Q: The target is a MerR DNA-binding transcriptional regulator from Actinomycetes, possibly just one domain of it: MDVRVKAEIGRVMKIGELAQRTGVSVRALRYYDEQGLLRPQRTPGGYREFDPRDVVLVARIQTLISAGLNTDLIAEVLHCFSDGGAGETPSPTCAEMVAELSAARDRMLGRIEQLEESCRLLAAIIDAAPQPA

The starting nanobody, numbered sequentially, is: QVQLVESGGGLVQAGGSLRLSCAASGSISWSYIMGWYRQAPGKQRELVAVIDNLGISFYADSVEGRSTISSDNAKNTVYLQLSSLKPEDTAVYYCNAYRTPNPDSGEKYDYWGQGTQVTVSS

A model of the two together, with the target as the first chain:
């Protein structure tokens, strides 16, 4: 069995380089590891080693955070697997996760409505001003 | 279990193009990061490109500007378009599917295809 997958995938990076490539602080990256969102290998000296897949994974985590998900929910999303289209339902813990995702989506839709109302107000104010030629 | 089948490899002249396909089957889900790696004889396997279900991608420097990774989530298929091919691109190209284990699980979700040969003649 091949237990050297990370070394065979190519260049590894330390947490400082991952922070540079992703624009995410070292502290946040450590937090993501502590929350199980990242699972870096450790050197014999105890330092974290990352690979190119971790750049994409960090970007995904940041996208989900910006959508209003907390790290606990993100961890559950990354864990749960779909039924593969065969009509299977998720496990009970994944079903609760779907309900939380629906609530997050609804909150985002509500924020969009508020922003749209604000834009309509600004447009009305602009339209009431004297127009240049 | 996830099974990955690569296709689209072959012999091509330098400066030419190829499109590699990777069809995934089994218990694949939206949380996987899909990607392409390559290994030339006597060298270590190296990254080419990776993509996730949100369309976030990352490319190795050696293929930047000459490759495009994309996905068709309805078909569970990931594509790698290679252009301006060089003899140095000659390798076996492997598809990979990976997801992070749960915090307390210890399970590994790191699957590889059998590979497809790409040969670039000068």
């Amino acid at each position: 069995m091949d237990v050297r997958v990370k070394a065979e995938i190519g260049r590894v990076m330390k947490i400082g380089e991952l922070a540079q490539r992703t624009g995410v602080s070292v502290r946040a990256l450590r937090y993501y590891d502590e929350q199980g969102l990242l699972r870096p290998q450790r050197t014999p000296g105890g330092y974290r080693e990352f690979d190119p897949r971790d750049v994409v994974l960090v970007a995904r985590i940041q996208t989900l955070i910006s959508a209003g998900l907390n790290t606990d929910l993100i961890a559950e999303v990354l864990h749960c697997f779909s039924d593969g289209g065969a009509g299977e339902t998720p496990s009970p813990t994944c079903a609760e996760m779907v309900a939380e995702l629906s609530a997050a989506r609804d909150r985002m839709l509500g924020r969009i409505e508020q922003l749209e109302e604000s834009c309509r107000l600004l447009a009305a104010i602009i339209d009431a001003a004297p127009q240049p030629a | 279990q996830v099974q990955l089948v690569e296709s689209g490899g072959g012999l091509v002249q330098a400066g030419g193009s190829l499109r590699l396909s990777c069809a995934a089957s089994g218990s694949i889900s939206w949380s996987y990061i899909m990607g392409w790696y390559r290994q030339a004889p006597g060298k270590q396997r190296e990254l080419v490109a990776v993509i996730d279900n949100l369309g976030i991608s990352f490319y190795a420097d050696s293929v930047e500007g000459r490759s495009t990774i994309s996905s068709d989530n309805a078909k569970n298929t990931v594509y790698l378009q290679l252009s301006s091919l060089k003899p140095e691109d000659t390798a076996v190209y492997y598809c990979n599917a990976y997801r992070t284990p749960n915090p307390d699980s210890g399970e590994k979700y790191d699957y590889w295809g059998q590979g497809t040969q790409v040969t670039v003649s000068s």

A: Every structure and binding outcome here is a computed prediction, with no measurement behind it.

Q: Binder D110, in CDR3, forms a salt bridge with target R53. What does D110E do?

A: Predicted binding is essentially unchanged, so the starting design remains the reference, the best so far. The pose shifts, but glutamate keeps the bridge, suggesting that either acid can reach this arginine.

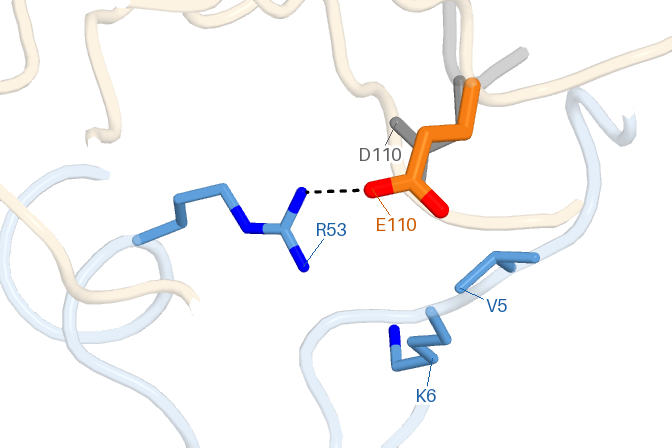
D110E near target V5, K6 and R53, with the old side chain gray, the new one orange and target residues blue. Each close-up shows one of several predicted models, with close polar atoms joined by dashes; some don't hold up in repeat predictions, and the text doesn't count them.

Q: In CDR1, binder W30 rests on target V77 and F81, and binder I33 on target V56 and L57. CDR3's N102 hydrogen-bonds to target H79. What about W30F+I33L+N102A?

A: The set is predicted to be harmless but no better, and the reference stays. Both CDR1 residues keep their hydrophobic partners, while F30 adds a backbone hydrogen bond to target R60 and L33 reaches target R53. Alanine loses the bond to target H79. Small gains and losses may cancel.

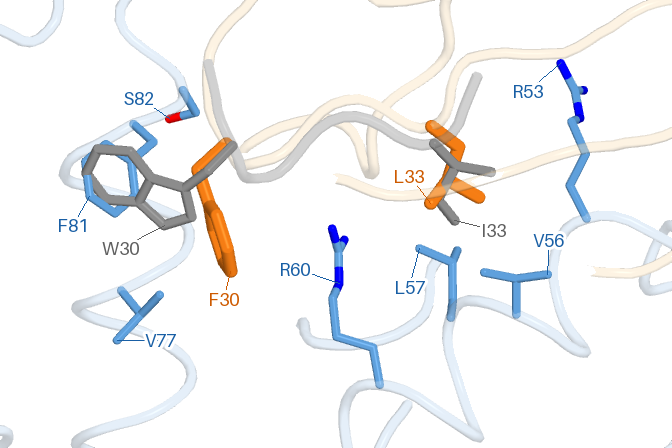
W30F and I33L with target V56, L57, R60, V77 and F81.

Q: Binder Y32 grazes target R60, and binder I33 lies on target V56 and L57. CDR2's D52 contacts target V56 and salt-bridges to target R60. How does Y32G+I33D+D52N fare?

A: It ranks far lower and is dropped. No reliable pose emerges. Placing a charge against a hydrophobic patch and neutralizing the arginine's partner are both plausible costs, but they cannot be separated here.

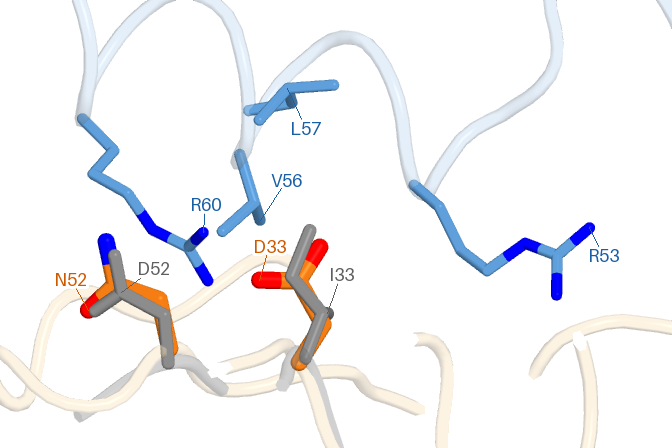
I33D and D52N laid onto the earlier pose, with target R53, V56, L57 and R60.

Q: Take N53D+N102Q+D110Y. Binder N53, in CDR2, brushes target R60, binder N102 bonds to target H79, and binder D110 pairs with target R53.

A: Predicted binding is reduced, with no trustworthy placement, so the reference stands. Unlike glutamate, tyrosine at 110 cannot form a salt bridge, though the other swaps may share the blame.

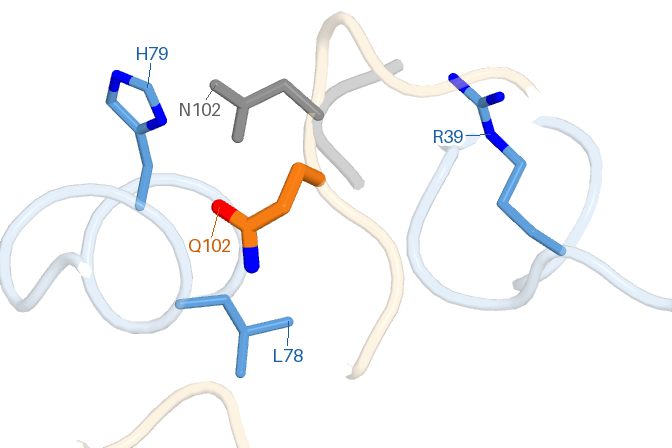
N102Q with target R39, L78 and H79.

Q: CDR2's S57 makes only glancing contact with target V56. Does S57V matter?

A: It ranks about level and is not adopted. Valine makes the same faint contact, while binder F58 loses touch with target R21. Position 57 seems too peripheral for added hydrophobicity to count.

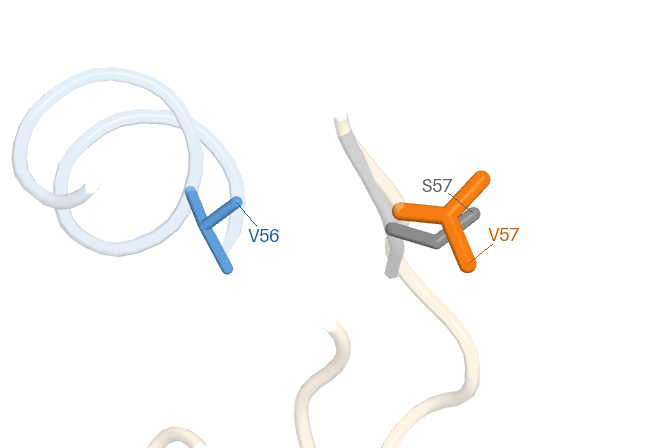
S57V beside target V56.

Q: CDR3's P103 just skims target R39. What happens with P103R?

A: Predicted binding is improved, and this variant becomes the reference. The arginine forms a salt bridge with target E76, a likely source of the gain, since proline offers neither reach nor charge. The pose also shifts. Binder W30 and S31 gain hydrogen bonds to target R60 and the target F81 backbone, respectively. Binder T100 moves from target R39 to L57, and binder S29 leaves target F81.

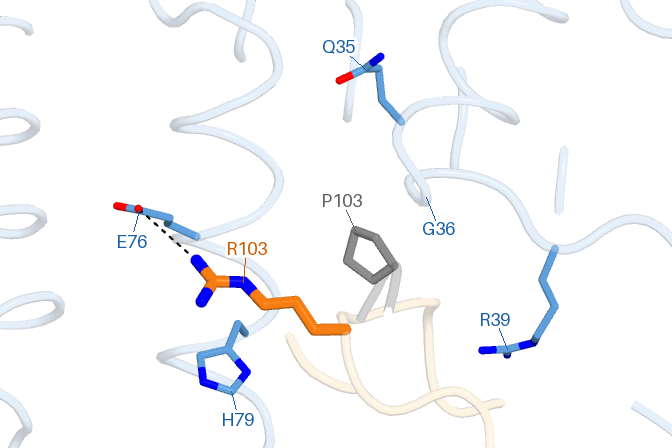
P103R with target R39, E76 and H79.

Q: Binder I33 now contacts target R53, V56 and L57, and CDR2's F58 lies against target R21, P52 and V55. CDR3's E107 has no consistent partner. And I33L+F58D+E107G?

A: This combination is superior by the score, so it joins P103R in the reference. L33 touches its neighbors only lightly, D58 retains just target V55, and G107 stays free. The gains appear elsewhere: framework Y37 hydrogen-bonds to target D51, and framework Q44 meets target G10. Binder S31 gives up its bond to target F81 and replaces binder W30 in bonding to target R60. Better framework seating may explain the result, but no single swap can be credited.

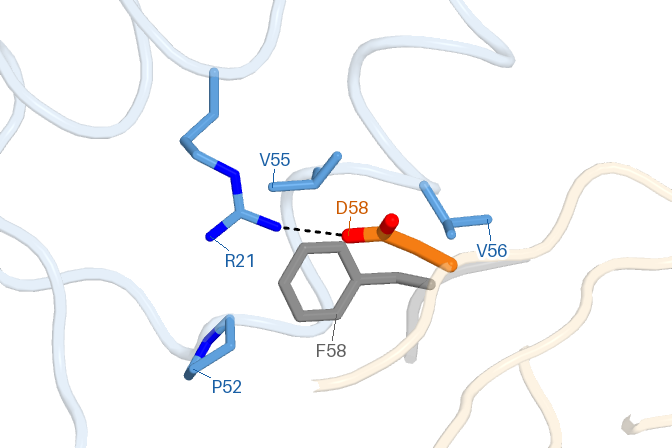
F58D with target R21, P52, V55 and V56.

Q: CDR3's S105 has no lasting contact with the target. What comes of S105G?

A: The swap is expected to hurt, and serine stays. Glycine finds no partner either, but the pose moves. Despite some new contacts, binder Y98 loses its hydrogen bond and packing with target R39, and binder W30 leaves target L78. Extra flexibility may unsettle the loop.

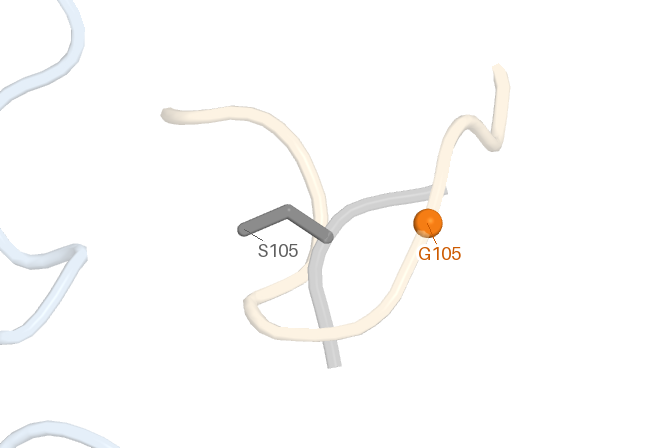
S105G, with the old binder laid onto the new pose and no target residue near enough to draw.

Q: Binder D52 sits against target V56 and R60. In CDR3, Y98 hydrogen-bonds to target R39 and lies along target R39 and R53, while binder Y109 also rests on target R39. How about D52S+Y98K+Y109K?

A: Predicted binding is sharply reduced, the pose is uncertain, and the variant is discarded. Aromatic rings pack well against arginines, whereas lysines would probably be repelled. Losing the binder's aspartate could contribute too.

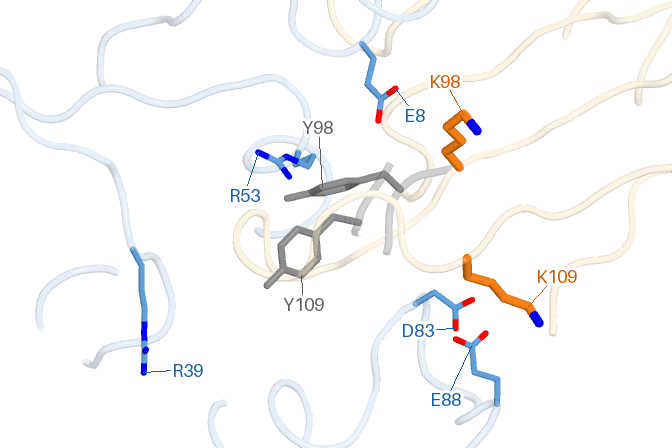
Y98K and Y109K with target E8, R39, R53, D83 and E88.

Q: Binder N53 is at the very edge of target R60. What does N53F bring?

A: It ranks lower, so asparagine is retained. The ring finds no stable partner. Binder L54 reaches target L64 and binder W30 bonds to target R60, but the bonds from binder S31 to target R60 and binder Y37 to target D51 disappear. The bulk may disturb the fit without burying anything useful.

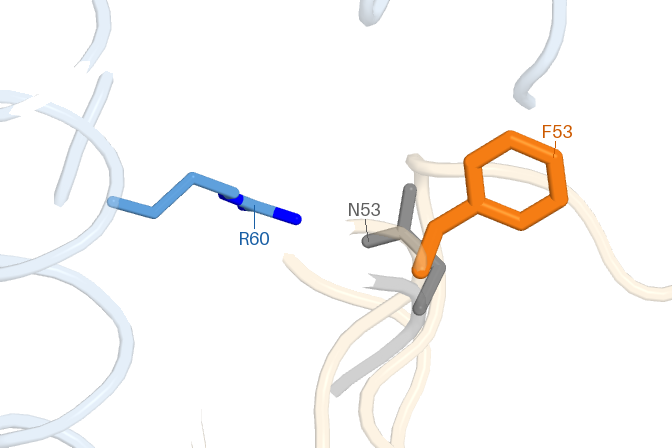
N53F near target R60.

Q: Binder R103 salt-bridges to target E76 and hydrogen-bonds to the target D72 backbone. Binder D104 brushes target H79, and binder Y32 has no regular contact. What follows from Y32Q+R103P+D104S?

A: Together they are predicted to be harmful and are not kept. Q32 stays unengaged and S104 bonds to target H79, but P103 only grazes target Q35, G36 and R39. The pose shifts, giving binder R99 a salt bridge with target D83 while costing framework contacts with target E8, G10 and D51. The decline fits the earlier benefit of arginine at 103, although the reversal is not isolated.

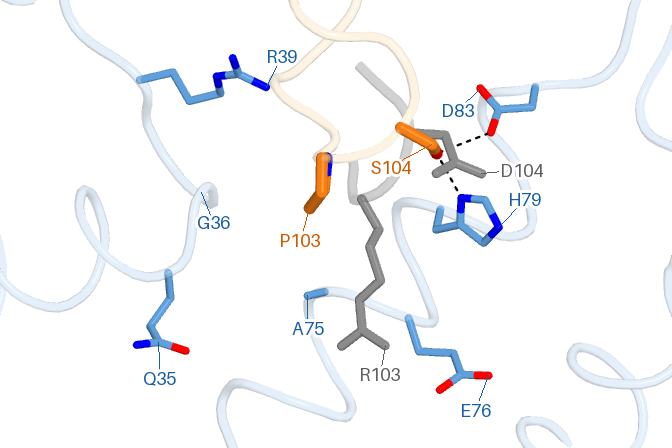
R103P and D104S with target Q35, G36, R39, E76 and H79.

Q: CDR3's T100 nestles against target L57 and R60, hydrogen-bonding to the latter. How does T100Y compare?

A: It is inferior by the score, and threonine remains. Tyrosine keeps the packing but loses the hydrogen bond. In the shifted pose, binder D52 regains its salt bridge with target R60, but binder S31, Y37 and Q44 lose contacts. The ring may be too large for this spot.

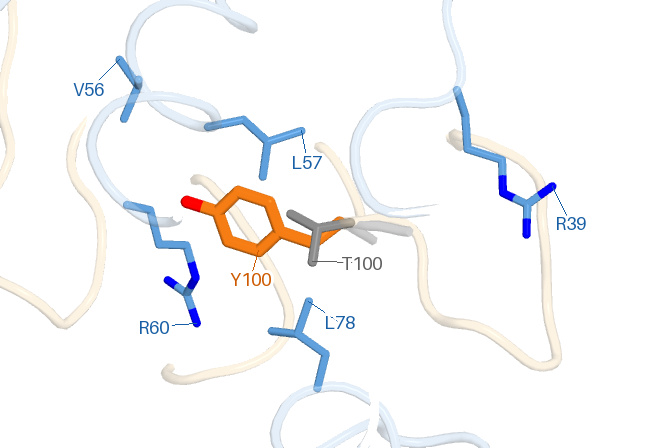
T100Y with target R39, V56, L57, R60 and L78.

Q: Consider L33R+P101V+Y109D. Binder L33 lightly touches target R53, V56, L57 and R60. CDR3's P101 fits against target L37, L38, R39 and L57, and binder Y109 against target R39.

A: This is expected to hurt badly, so the reference holds. There is no dependable pose to inspect. Arginine at 33 would face hydrophobic residues and like charges, valine could alter the loop's shape, and aspartate removes an aromatic surface. Any of these might be responsible.

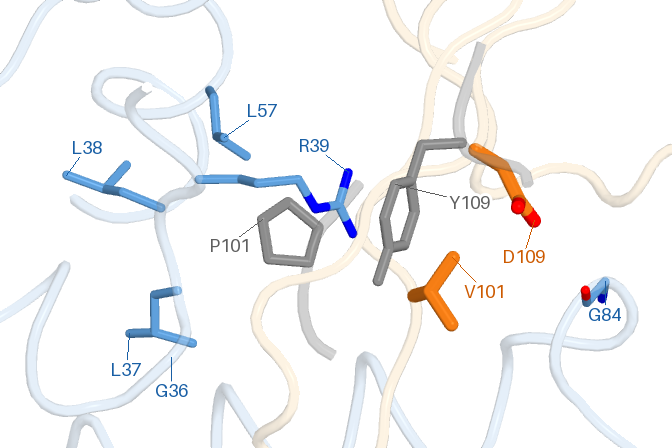
P101V and Y109D laid onto the earlier pose, with target L37, L38, R39 and L57.

Q: Binder S31 bonds through its backbone to target R60, which CDR2's L54 also leans on. Binder Y98 engages target R39 and R53. Where does S31G+L54K+Y98Q land?

A: It ranks much lower, without a credible pose, and is set aside. Lysine would put positive charge beside target R60, glutamine removes a ring from two arginines, and glycine may loosen CDR1. Their individual effects are unknown.

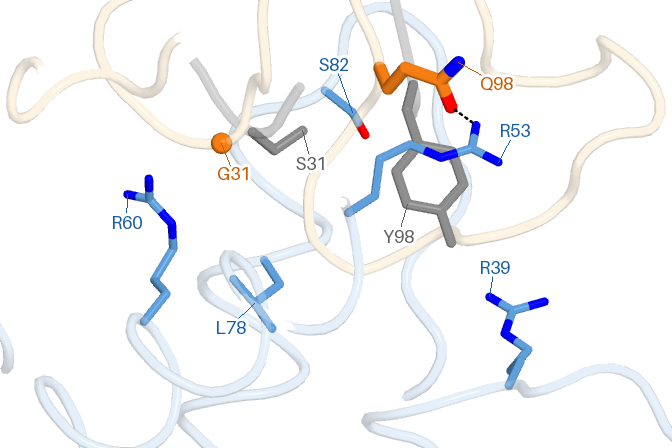
Y98Q and S31G with target R39, R53, R60, L78 and S82.

Q: Binder D52 contacts target V56 and R60, with no salt bridge in the reference. What about D52V alone?

A: Predicted binding is greatly reduced, so aspartate stays. Valine touches the same two residues, yet the pose shifts. Binder L54 reaches target T63 and L64, while framework Y37, Q44 and R45 lose contacts. Negative charge near target R60 may matter even without a direct bridge, which would also fit the variants carrying D52N and D52S.

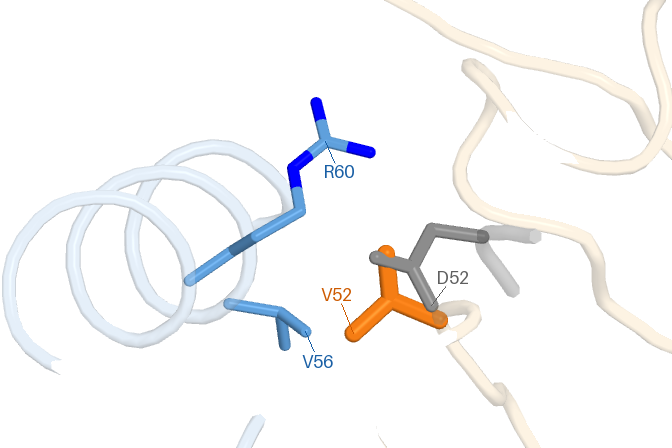
D52V with target V56 and R60.

Q: Binder T100 packs with target L57 and R60 and hydrogen-bonds to that arginine. What does T100W do?

A: The swap is predicted to be harmful and is not carried forward. Like tyrosine, tryptophan preserves the packing but not the bond. Binder W30 gains contacts with target R60, while binder S31, Y37 and Q44 again lose theirs. Both results suggest that a small polar side chain suits this position better than a ring.

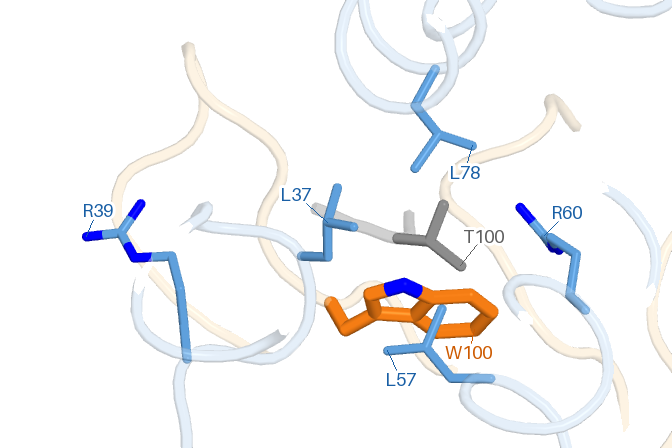
T100W with target L37, R39, L57, R60 and L78.

Q: Which design is best overall?

A: The one carrying I33L+F58D+P103R+E107G. It ranks far higher than the start, and its predicted interface is moderately confident.

Its sequence is: QVQLVESGGGLVQAGGSLRLSCAASGSISWSYLMGWYRQAPGKQRELVAVIDNLGISDYADSVEGRSTISSDNAKNTVYLQLSSLKPEDTAVYYCNAYRTPNRDSGGKYDYWGQGTQVTVSS

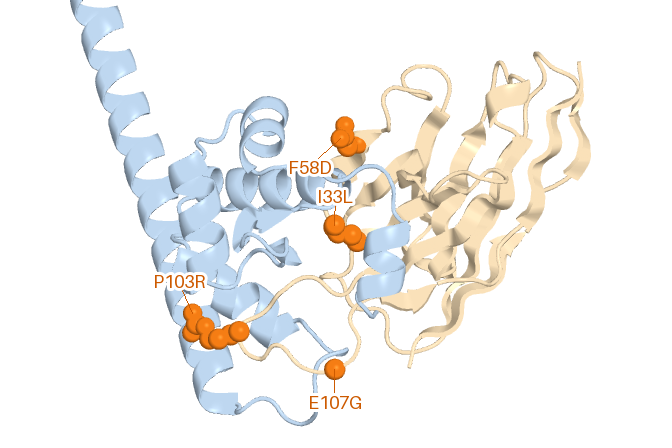
The final complex, with the target pale blue, the binder pale orange and side chains that differ from the start as orange spheres.

Q: What does this target want from a binder?

A: The predictions favor complementary partners for its charged residues. Single swaps support binder R103 reaching target E76, binder D52 beside target R60, and a small hydrogen-bonding T100 against target L57 and R60. An acid at binder 110 pairs with target R53, and either length served in the starting design.

With less direct evidence, they favor aromatics at binder 98 and 109 against target R39, and at binder 30 on target V77, L78 and F81. Nonpolar binder residues 33, 50, 56 and 101 cover the area around target V56 and L57. Framework Y37, Q44 and R45 hold target D51 and the stretch from A7 to G10, contacts that several lower-ranking variants lose.

The predictions argue against bulky rings at binder 53 or 100, glycine at 105, and removing the acid at 52. More tentatively, since these swaps came in groups, they disfavor charge at binder 33 and lysines facing the target's arginines.